Notebook on a nanobody against a Bacteroidota nucleotidyltransferase

The site posed a mixed chemical problem: a greasy, ring-rich helical surface lay beside strands and loops carrying hydroxyls and charges of both signs. A binder had to cover the rings while giving the polar groups suitable partners. The target was a nucleotidyltransferase from Bacteroidota, possibly one domain of a larger protein, and the binder was a nanobody, a single antibody domain that reaches its target mainly through three loops, CDR1 to CDR3. Both the structures and the binding outcomes described here were computed from models of the complex; none was measured.

Target sequence: MQEILENKKEVLKVICKTLKVQRLYAFGSVVTEKFGEDSDIDFLFSFADNLTVEEYTNNYFSLQYRLREVFNREIDLITERTLSNPYFIDSINETKELIYEA

Starting nanobody sequence: QVQLQESGGGLVQPGGSLRLSCAASGSISSRDFRGWYRQVPGKERELVATIMPDGEELFADSARGRFTISRGNAKNTVYLQMNNLKPEDTAVYYCWSYNVNITYEPTWGQGTQVTVSS

Predicted starting complex, target first:
């Protein structure tokens, strides 16, 4: 796990628990040696299955907002349930690192 | 600042259809949260439908199967197509918009009245 992610591990657990995240993964440059000062951080996530549409909507923008605060950089959030490109899925699965699981 | 203007409300008979429009001006992005709430007097606003930043369309249980939501490219407009309308759909419909990179609070339109009665 990259040091930037490890240094924030405990605050990420609190955020994910509060927002009912089921799983959170990091992927892309943040899990490689290519990660730099101006790199975005890519996350793949899912929420618990029992959220109402309103909870899902609110928790999604709250998660993006809080992650941006934690890392002070652009955050790219991708949900597991809308992921459909099989080549992209394979690329993510080869590199992803688990950050949080409920 | 984003400004939102709803249109398309009105009086319709049960079983009828209406199409609501929400035109946005100002700083708007295809990655904004966009959606519709409605409010019956004396009750809290409730979510009707939303388009998420990744394009996923979500609907409240009361709307699922009867309503659709879509985004128009040229005018930063979001539409709510409401079919098979029922008296309980009578409300003021508000569009809303949110982008965390622009503001920390959602922006609301002024509302458009939808009345379903015989």
């Amino acid at each position: 796990m990259q040091e930037i992610l490890e240094n924030k591990k405990e605050v990420l657990k609190v955020i994910c628990k509060t927002l009912k995240v089921q799983r959170l993964y990091a992927f892309g440059s943040v899990v490689t040696e290519k990660f730099g000062e101006d790199s975005d951080i890519d996350f793949l996530f899912s929420f618990a299955d029992n959220l109402t549409v309103e909870e899902y909507t609110n928790n999604y923008f709250s998660l993006q907002y809080r992650l941006r605060e934690v890392f002070n950089r652009e955050i790219d959030l991708i949900t597991e349930r809308t992921l459909s490109n099989p080549y992209f899925i394979d690329s993510i699965n080869e590199t992803k690192e688990l950050i949080y699981e409920a | 600042q984003v400004q939102l203007q709803e249109s398309g409300g009105g009086l319709v008979q049960p079983g009828g259809s209406l199409r609501l429009s929400c035109a946005a001006s100002g700083s708007i992005s295809s990655r904004d949260f966009r959606g519709w709430y409605r409010q019956v007097p004396g009750k809290e606003r409730e979510l009707v439908a939303t388009i998420m930043p990744d394009g996923e369309e979500l609907f409240a249980d009361s709307a699922r199967g009867r309503f659709t939501i879509s985004r128009g490219n040229a005018k930063n407009t979001v539409y709510l197509q409401m079919n098979n309308l029922k008296p309980e759909d009578t409300a003021v419909y508000y569009c809303w918009s949110y982008n965390v990179n622009i503001t920390y609070e959602p922006t609301w339109g002024q509302g458009t009245q939808v009345t379903v009665s015989s």

Residues were numbered sequentially along each chain, not by an antibody scheme. On the target, V53, Y56, T57, Y60, F61, Q64 and Y65 formed the helical surface, with R68 further along. R81 and T82 sat on another helix, T79 on a strand, and the acidic residues D40 and E74 in loops. In the starting model, binder F33 (CDR1) covered target Y60 and F61, M52 (CDR2) lay on Y56, T57 and Y60, and W96 (CDR3) rested on T57. Binder D54 and E56, both in CDR2, met T82 and R81. This design was the first parent.

Trial 1 tested N101S in CDR3. The substitution was a better predicted binder than the parent, by a clear margin, and was carried forward. N101 had hydrogen-bonded to target R68 through its side chain; S101 kept a bond to R68 through its backbone. Elsewhere, binder R31 gained salt bridges with target D40 and E74, while V100 lost its packing on Y65. The smaller serine may have let the loop settle in a way that favored the new charge pairs, though the contacts did not prove that link.

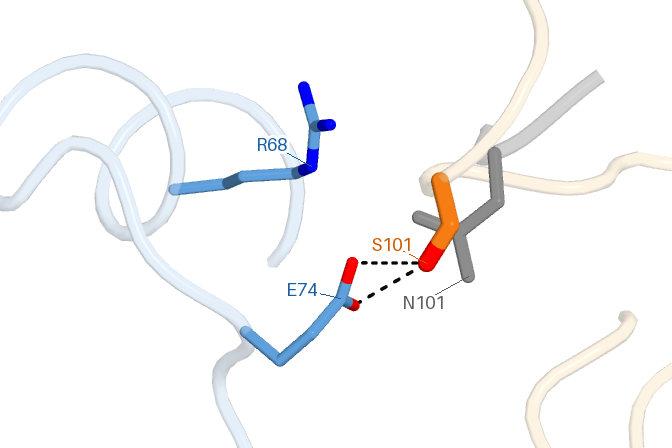
Close-up of N101S with target residues R68 and E74; the old side chain is gray, the new one orange and the target blue. Throughout, dashed lines are the polar contacts of just the one model drawn; the discussion ignores those that don't recur across predictions.

Trial 2 tested E56R in CDR2. Predicted binding was greatly reduced, so the parent stayed as it was. E56 had formed a salt bridge with target R81, hydrogen-bonded to Y56 and packed against T82. With R56 the model offered no dependable placement, so no replacement contacts could be read. The likely reason was charge: arginine put a positive group where the parent had answered the positive R81 with a negative one.

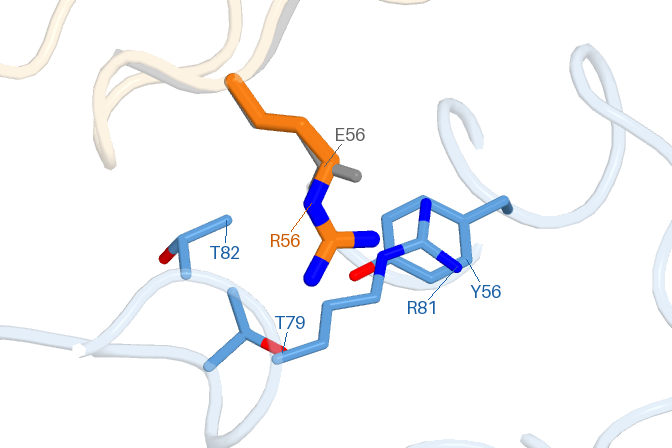
Close-up of E56R, laid onto the earlier design's pose, with target residues Y56, T79, R81 and T82.

Trial 3 combined F33K+D54T+Y98F, spanning all three CDRs. The set was expected to hurt binding badly, and it was not kept. In the parent, F33 packed on target Y60 and F61, D54 packed on Y60 and hydrogen-bonded to T82, and Y98 packed on F61. The variant's pose was too uncertain to show what became of these contacts. Placing a charged lysine among aromatic rings was a plausible source of trouble, but the trial could not separate it from the other two substitutions.

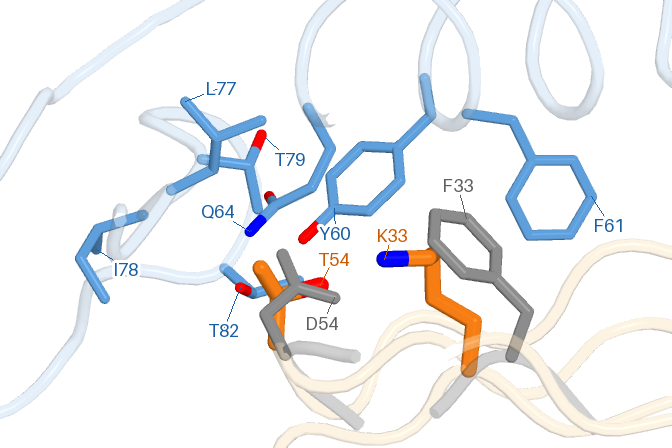
Close-up of D54T and F33K with target residues Y60, F61, Q64, L77, I78, T79 and T82.

Trial 4 combined R31G+L58W+Y98F. It was predicted to diminish binding by a large amount, and the parent was retained. R31 in CDR1 had made salt bridges with target D40, E74 and D76; glycine has no side chain with which to replace them. L58 in CDR2 had packed on V53 and Y56, and Y98 on F61. Again the modeled placement was unreliable. Loss of the positive charge may have contributed, but so may the bulk of W58, and the blame could not be divided.

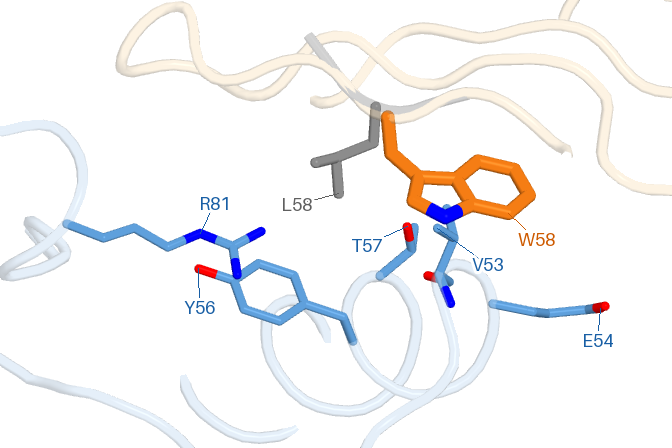
Close-up of L58W, laid onto the earlier design's pose, with target residues V53, E54, Y56, T57 and R81.

Trial 5 tested M52F in CDR2. The substitution was predicted to boost binding strongly, and it became part of the parent. Both side chains packed on the same target residues, Y56, T57 and Y60, so the gain did not come from reaching a new neighbor. An aromatic ring probably suited the two tyrosines better than methionine's flexible chain. Around it, binder F33 gained packing on Q64, T50 gained a hydrogen bond to T57, and D54 exchanged packing on Y60 for packing on I78.

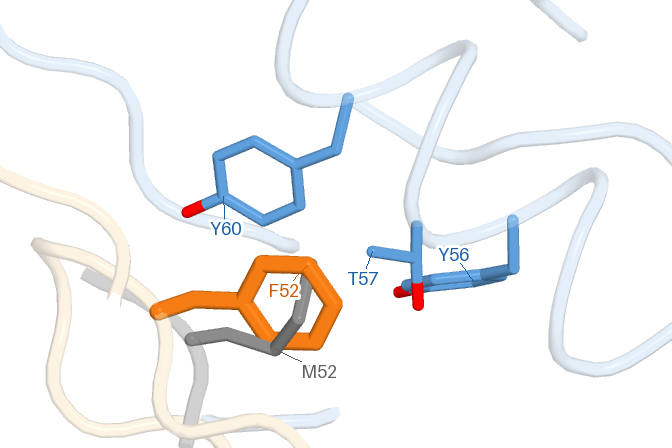
Close-up of M52F with target residues Y56, T57 and Y60.

Trial 6 combined E56D+L58A+Y104R, two substitutions in CDR2 and one in CDR3. Together they made a much better predicted binder, and all three were carried forward. D56 kept the salt bridge with target R81 and the hydrogen bond to Y56, and added a hydrogen bond and packing at T79. A58 still packed on Y56 but gave up V53. R104 came only marginally near Y65, whereas Y104 had packed on F61.

Nearby, binder L47 gained packing on T57 and the backbone of E57 gained a hydrogen bond to R81. In exchange, R31 lost a bond to the backbone of I75, and F33 lost Q64. The shorter acid's added polar contacts offered a reasonable explanation, but the shares owed to the three substitutions remained unknown.

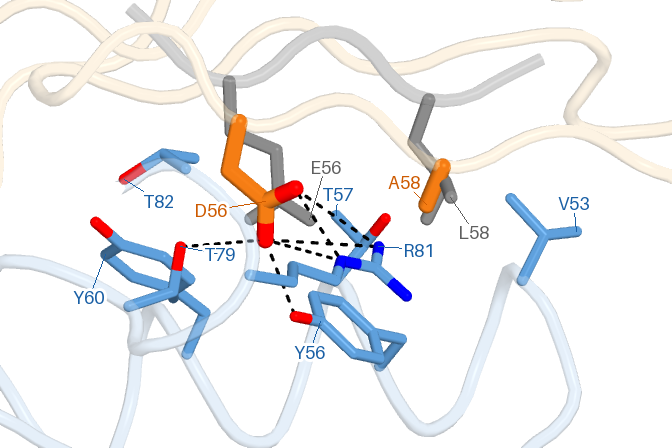
Close-up of E56D and L58A with target residues V53, Y56, T57, Y60, T79, R81 and T82.

Trial 7 tested W96L in CDR3. Predicted binding fell sharply, and the substitution was dropped. W96 had packed on target T57 and F61, while L96 held no lasting contact with the target. The hydrogen bond from S101 to R68 disappeared as well. Leucine is greasy too, but it is smaller and lacks a ring, which probably left this part of the surface uncovered.

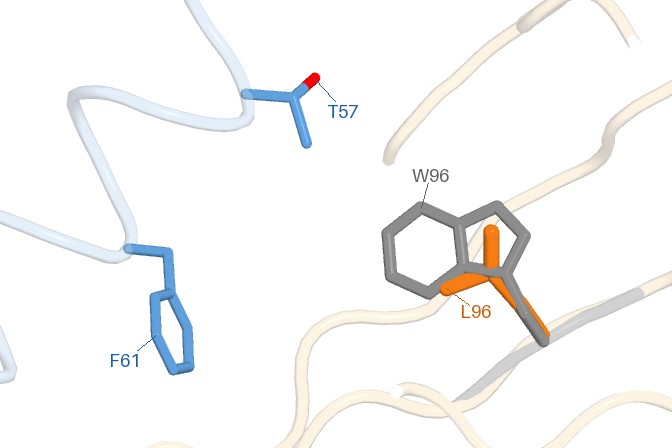
Close-up of W96L with target residues T57 and F61.

Trial 8 tested D56T in CDR2. It was a poorer predicted binder, clearly though not drastically, and the parent did not change. D56 had joined target R81 through a salt bridge, hydrogen-bonded to Y56 and T79, and packed on all three and on T82. T56 retained only the packing on T82, and the neighboring D54 lost its hydrogen bond to T82. Threonine is polar but uncharged, so it could not replace the charge pairing with R81.

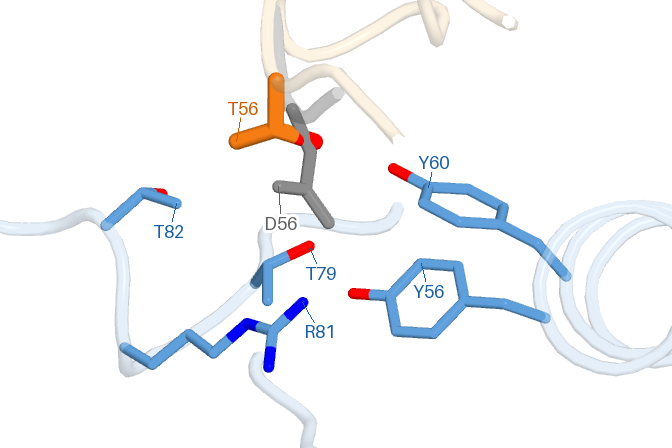
Close-up of D56T with target residues Y56, Y60, T79, R81 and T82.

Trial 9 combined F52M+D56E+E57T, all in CDR2. Predicted binding was reduced, and none of the three was adopted. M52 still lay on target Y56, T57 and Y60. E56 kept the R81 salt bridge, the Y56 hydrogen bond and its packing, but lost the hydrogen bond to T79. T57 on the binder no longer made the backbone hydrogen bond to R81. Losing the aromatic ring at position 52 fitted the decline, as it was the reverse of trial 5, yet the other two changes could also have mattered. D54 gained packing on Y60 and A58 on V53, without offsetting the predicted loss.

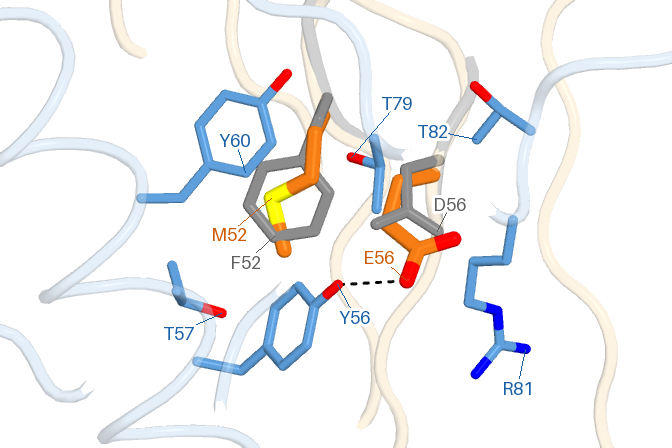
Close-up of D56E and F52M with target residues Y56, T57, Y60, T79, R81 and T82.

Trial 10 tested F52W. This substitution was expected to hurt binding severely, and F52 stayed. The parent's phenylalanine packed on target Y56, T57 and Y60; with tryptophan, no trustworthy arrangement emerged. Since both residues are aromatic, the larger size of tryptophan was the likelier problem, although the uncertain pose could not show a clash.

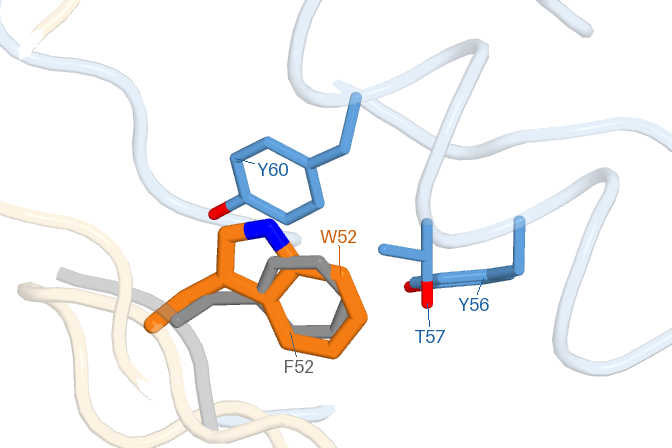
Close-up of F52W with target residues Y56, T57 and Y60.

Trial 11 combined F33Y+R34L+T103S. The trio was a far poorer predicted binder and was set aside. Only F33 had touched the target, packing on Y60 and F61; R34 and T103 had no steady contact. The variant's placement could not be trusted. Tyrosine would bring a polar hydroxyl to a greasy contact, but the contacts did not settle whether that, or the loss of charge at position 34, was responsible.

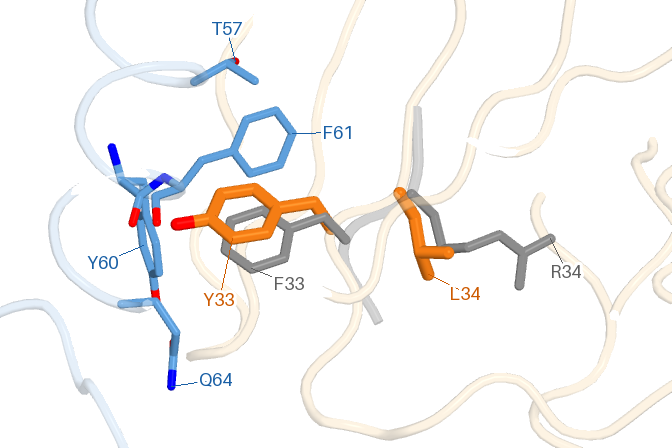
Close-up of F33Y and R34L, laid onto the earlier design's pose, with target residues T57, Y60, F61 and Q64.

Trial 12 combined F33M+D54E+Y98F. Predicted binding was plainly reduced, and the parent held. M33 kept target F61 but lost Y60. D54 had hydrogen-bonded to Y60, T79 and T82; E54, longer with the same charge, kept the first two and lost T82. F98 packed on F61 just as Y98 had. The weakened contacts lay at positions 33 and 54, a hint about where the harm arose, not a proof.

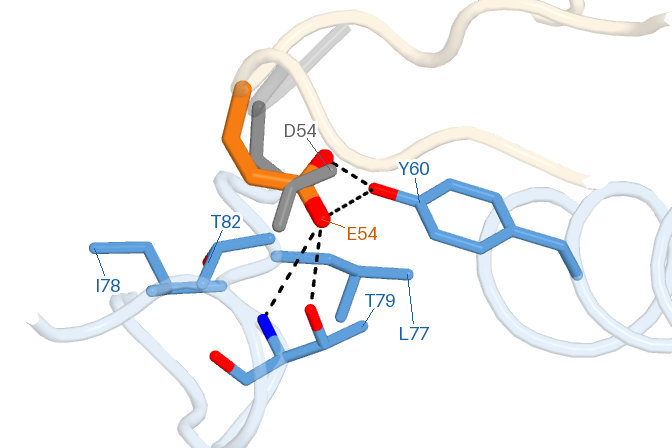
Close-up of D54E with target residues Y60, L77, I78, T79 and T82.

Trial 13 tested Y98L in CDR3. Predicted binding was essentially unchanged, and the parent was kept. Both Y98 and L98 packed on target F61. A greasy side chain seemed sufficient here, with neither a ring nor a hydroxyl required.

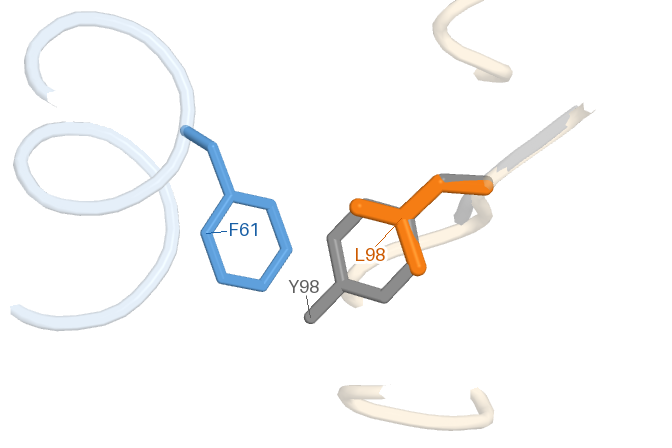
Close-up of Y98L with target residue F61.

Trial 14 combined T50N+A58G+F59I in CDR2. It was predicted to diminish binding greatly, and the parent went on unaltered. N50 kept the hydrogen bond to target T57 but not the packing on it. G58 lost A58's packing on Y56 and only grazed V53. Position 59 made the same marginal approach to V53 before and after. Lost packing may explain part of the drop, but its size exceeded what these contacts made obvious.

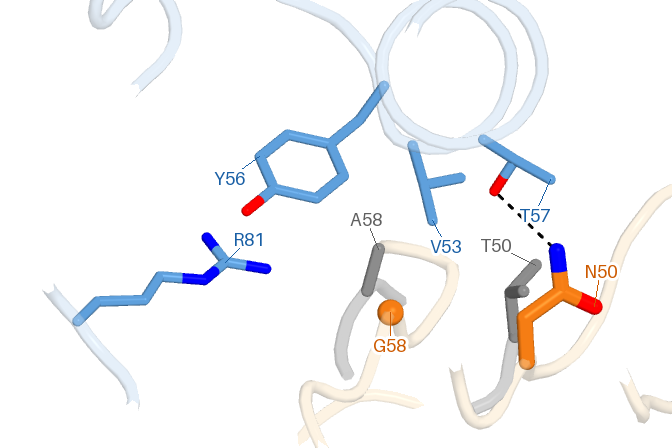
Close-up of T50N and A58G with target residues V53, Y56, T57 and R81.

Trial 15 tested T103S in CDR3. It left predicted binding about level, and T103 was retained. Neither side chain had a steady target contact, which fitted the small effect of exchanging one small hydroxyl residue for another.

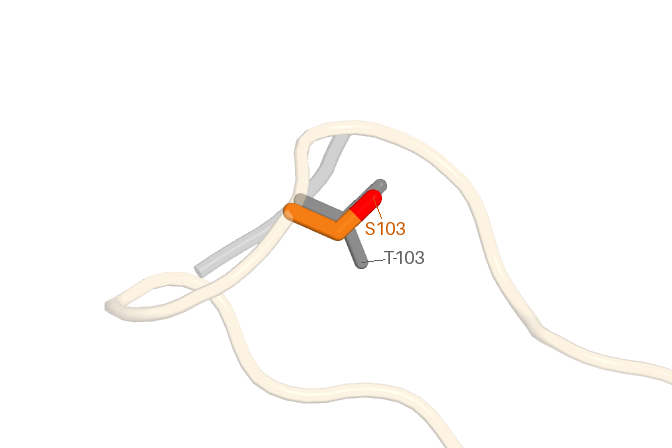
Close-up of T103S, with no target residue near enough to be drawn.

Trial 16 tested I28L in CDR1. The predicted outcome was again much the same, and I28 remained. Both residues are greasy and similar in size, and neither made a steady contact with the target.

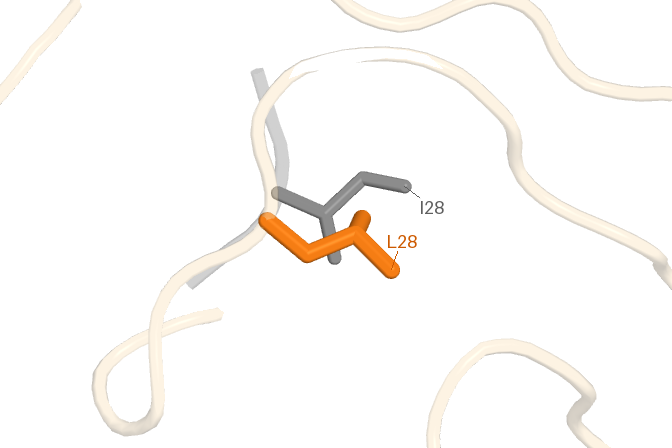
Close-up of I28L, with no target residue near enough to be drawn.

The best design overall was the parent established in trial 6, carrying N101S+M52F+E56D+L58A+Y104R. It was a far better predicted binder than the starting nanobody, and its modeled interface was confident.

Final nanobody sequence: QVQLQESGGGLVQPGGSLRLSCAASGSISSRDFRGWYRQVPGKERELVATIFPDGDEAFADSARGRFTISRGNAKNTVYLQMNNLKPEDTAVYYCWSYNVSITREPTWGQGTQVTVSS

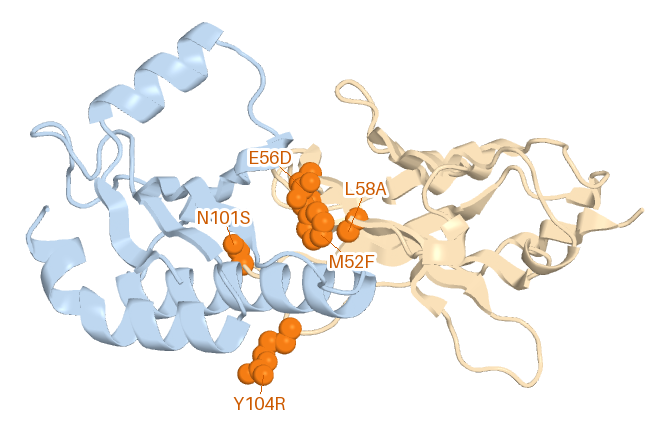
The whole final complex, with the target pale blue, the binder pale orange and the side chains that differ from the start shown as orange spheres.

Taken together, the predictions favored a binder that covered the target's helical rings with well-sized greasy groups and met its charges with opposite ones. Position 52 gave the clearest lesson: phenylalanine suited Y56, T57 and Y60 better than methionine, and tryptophan was much poorer. Position 96 favored tryptophan over leucine against T57 and F61. Position 98 accepted tyrosine or leucine against F61.

Position 56 needed an acid facing R81; arginine and threonine each lowered predicted binding when tried alone. Aspartate appeared in the best design, but its advantage over glutamate was never isolated. At position 101, serine was favored over asparagine near R68.

Other lessons were less certain because the substitutions came in groups. The predictions supported keeping F33 on Y60 and F61, D54 near Y60, T79 and T82, R31 facing D40, E74 and D76, and T50 against T57. Alanine at 58 and arginine at 104 belonged to a favorable set, without separate proof of their value. The main things to avoid were a positive charge facing R81, an oversized ring at position 52 and the loss of the broad ring at position 96.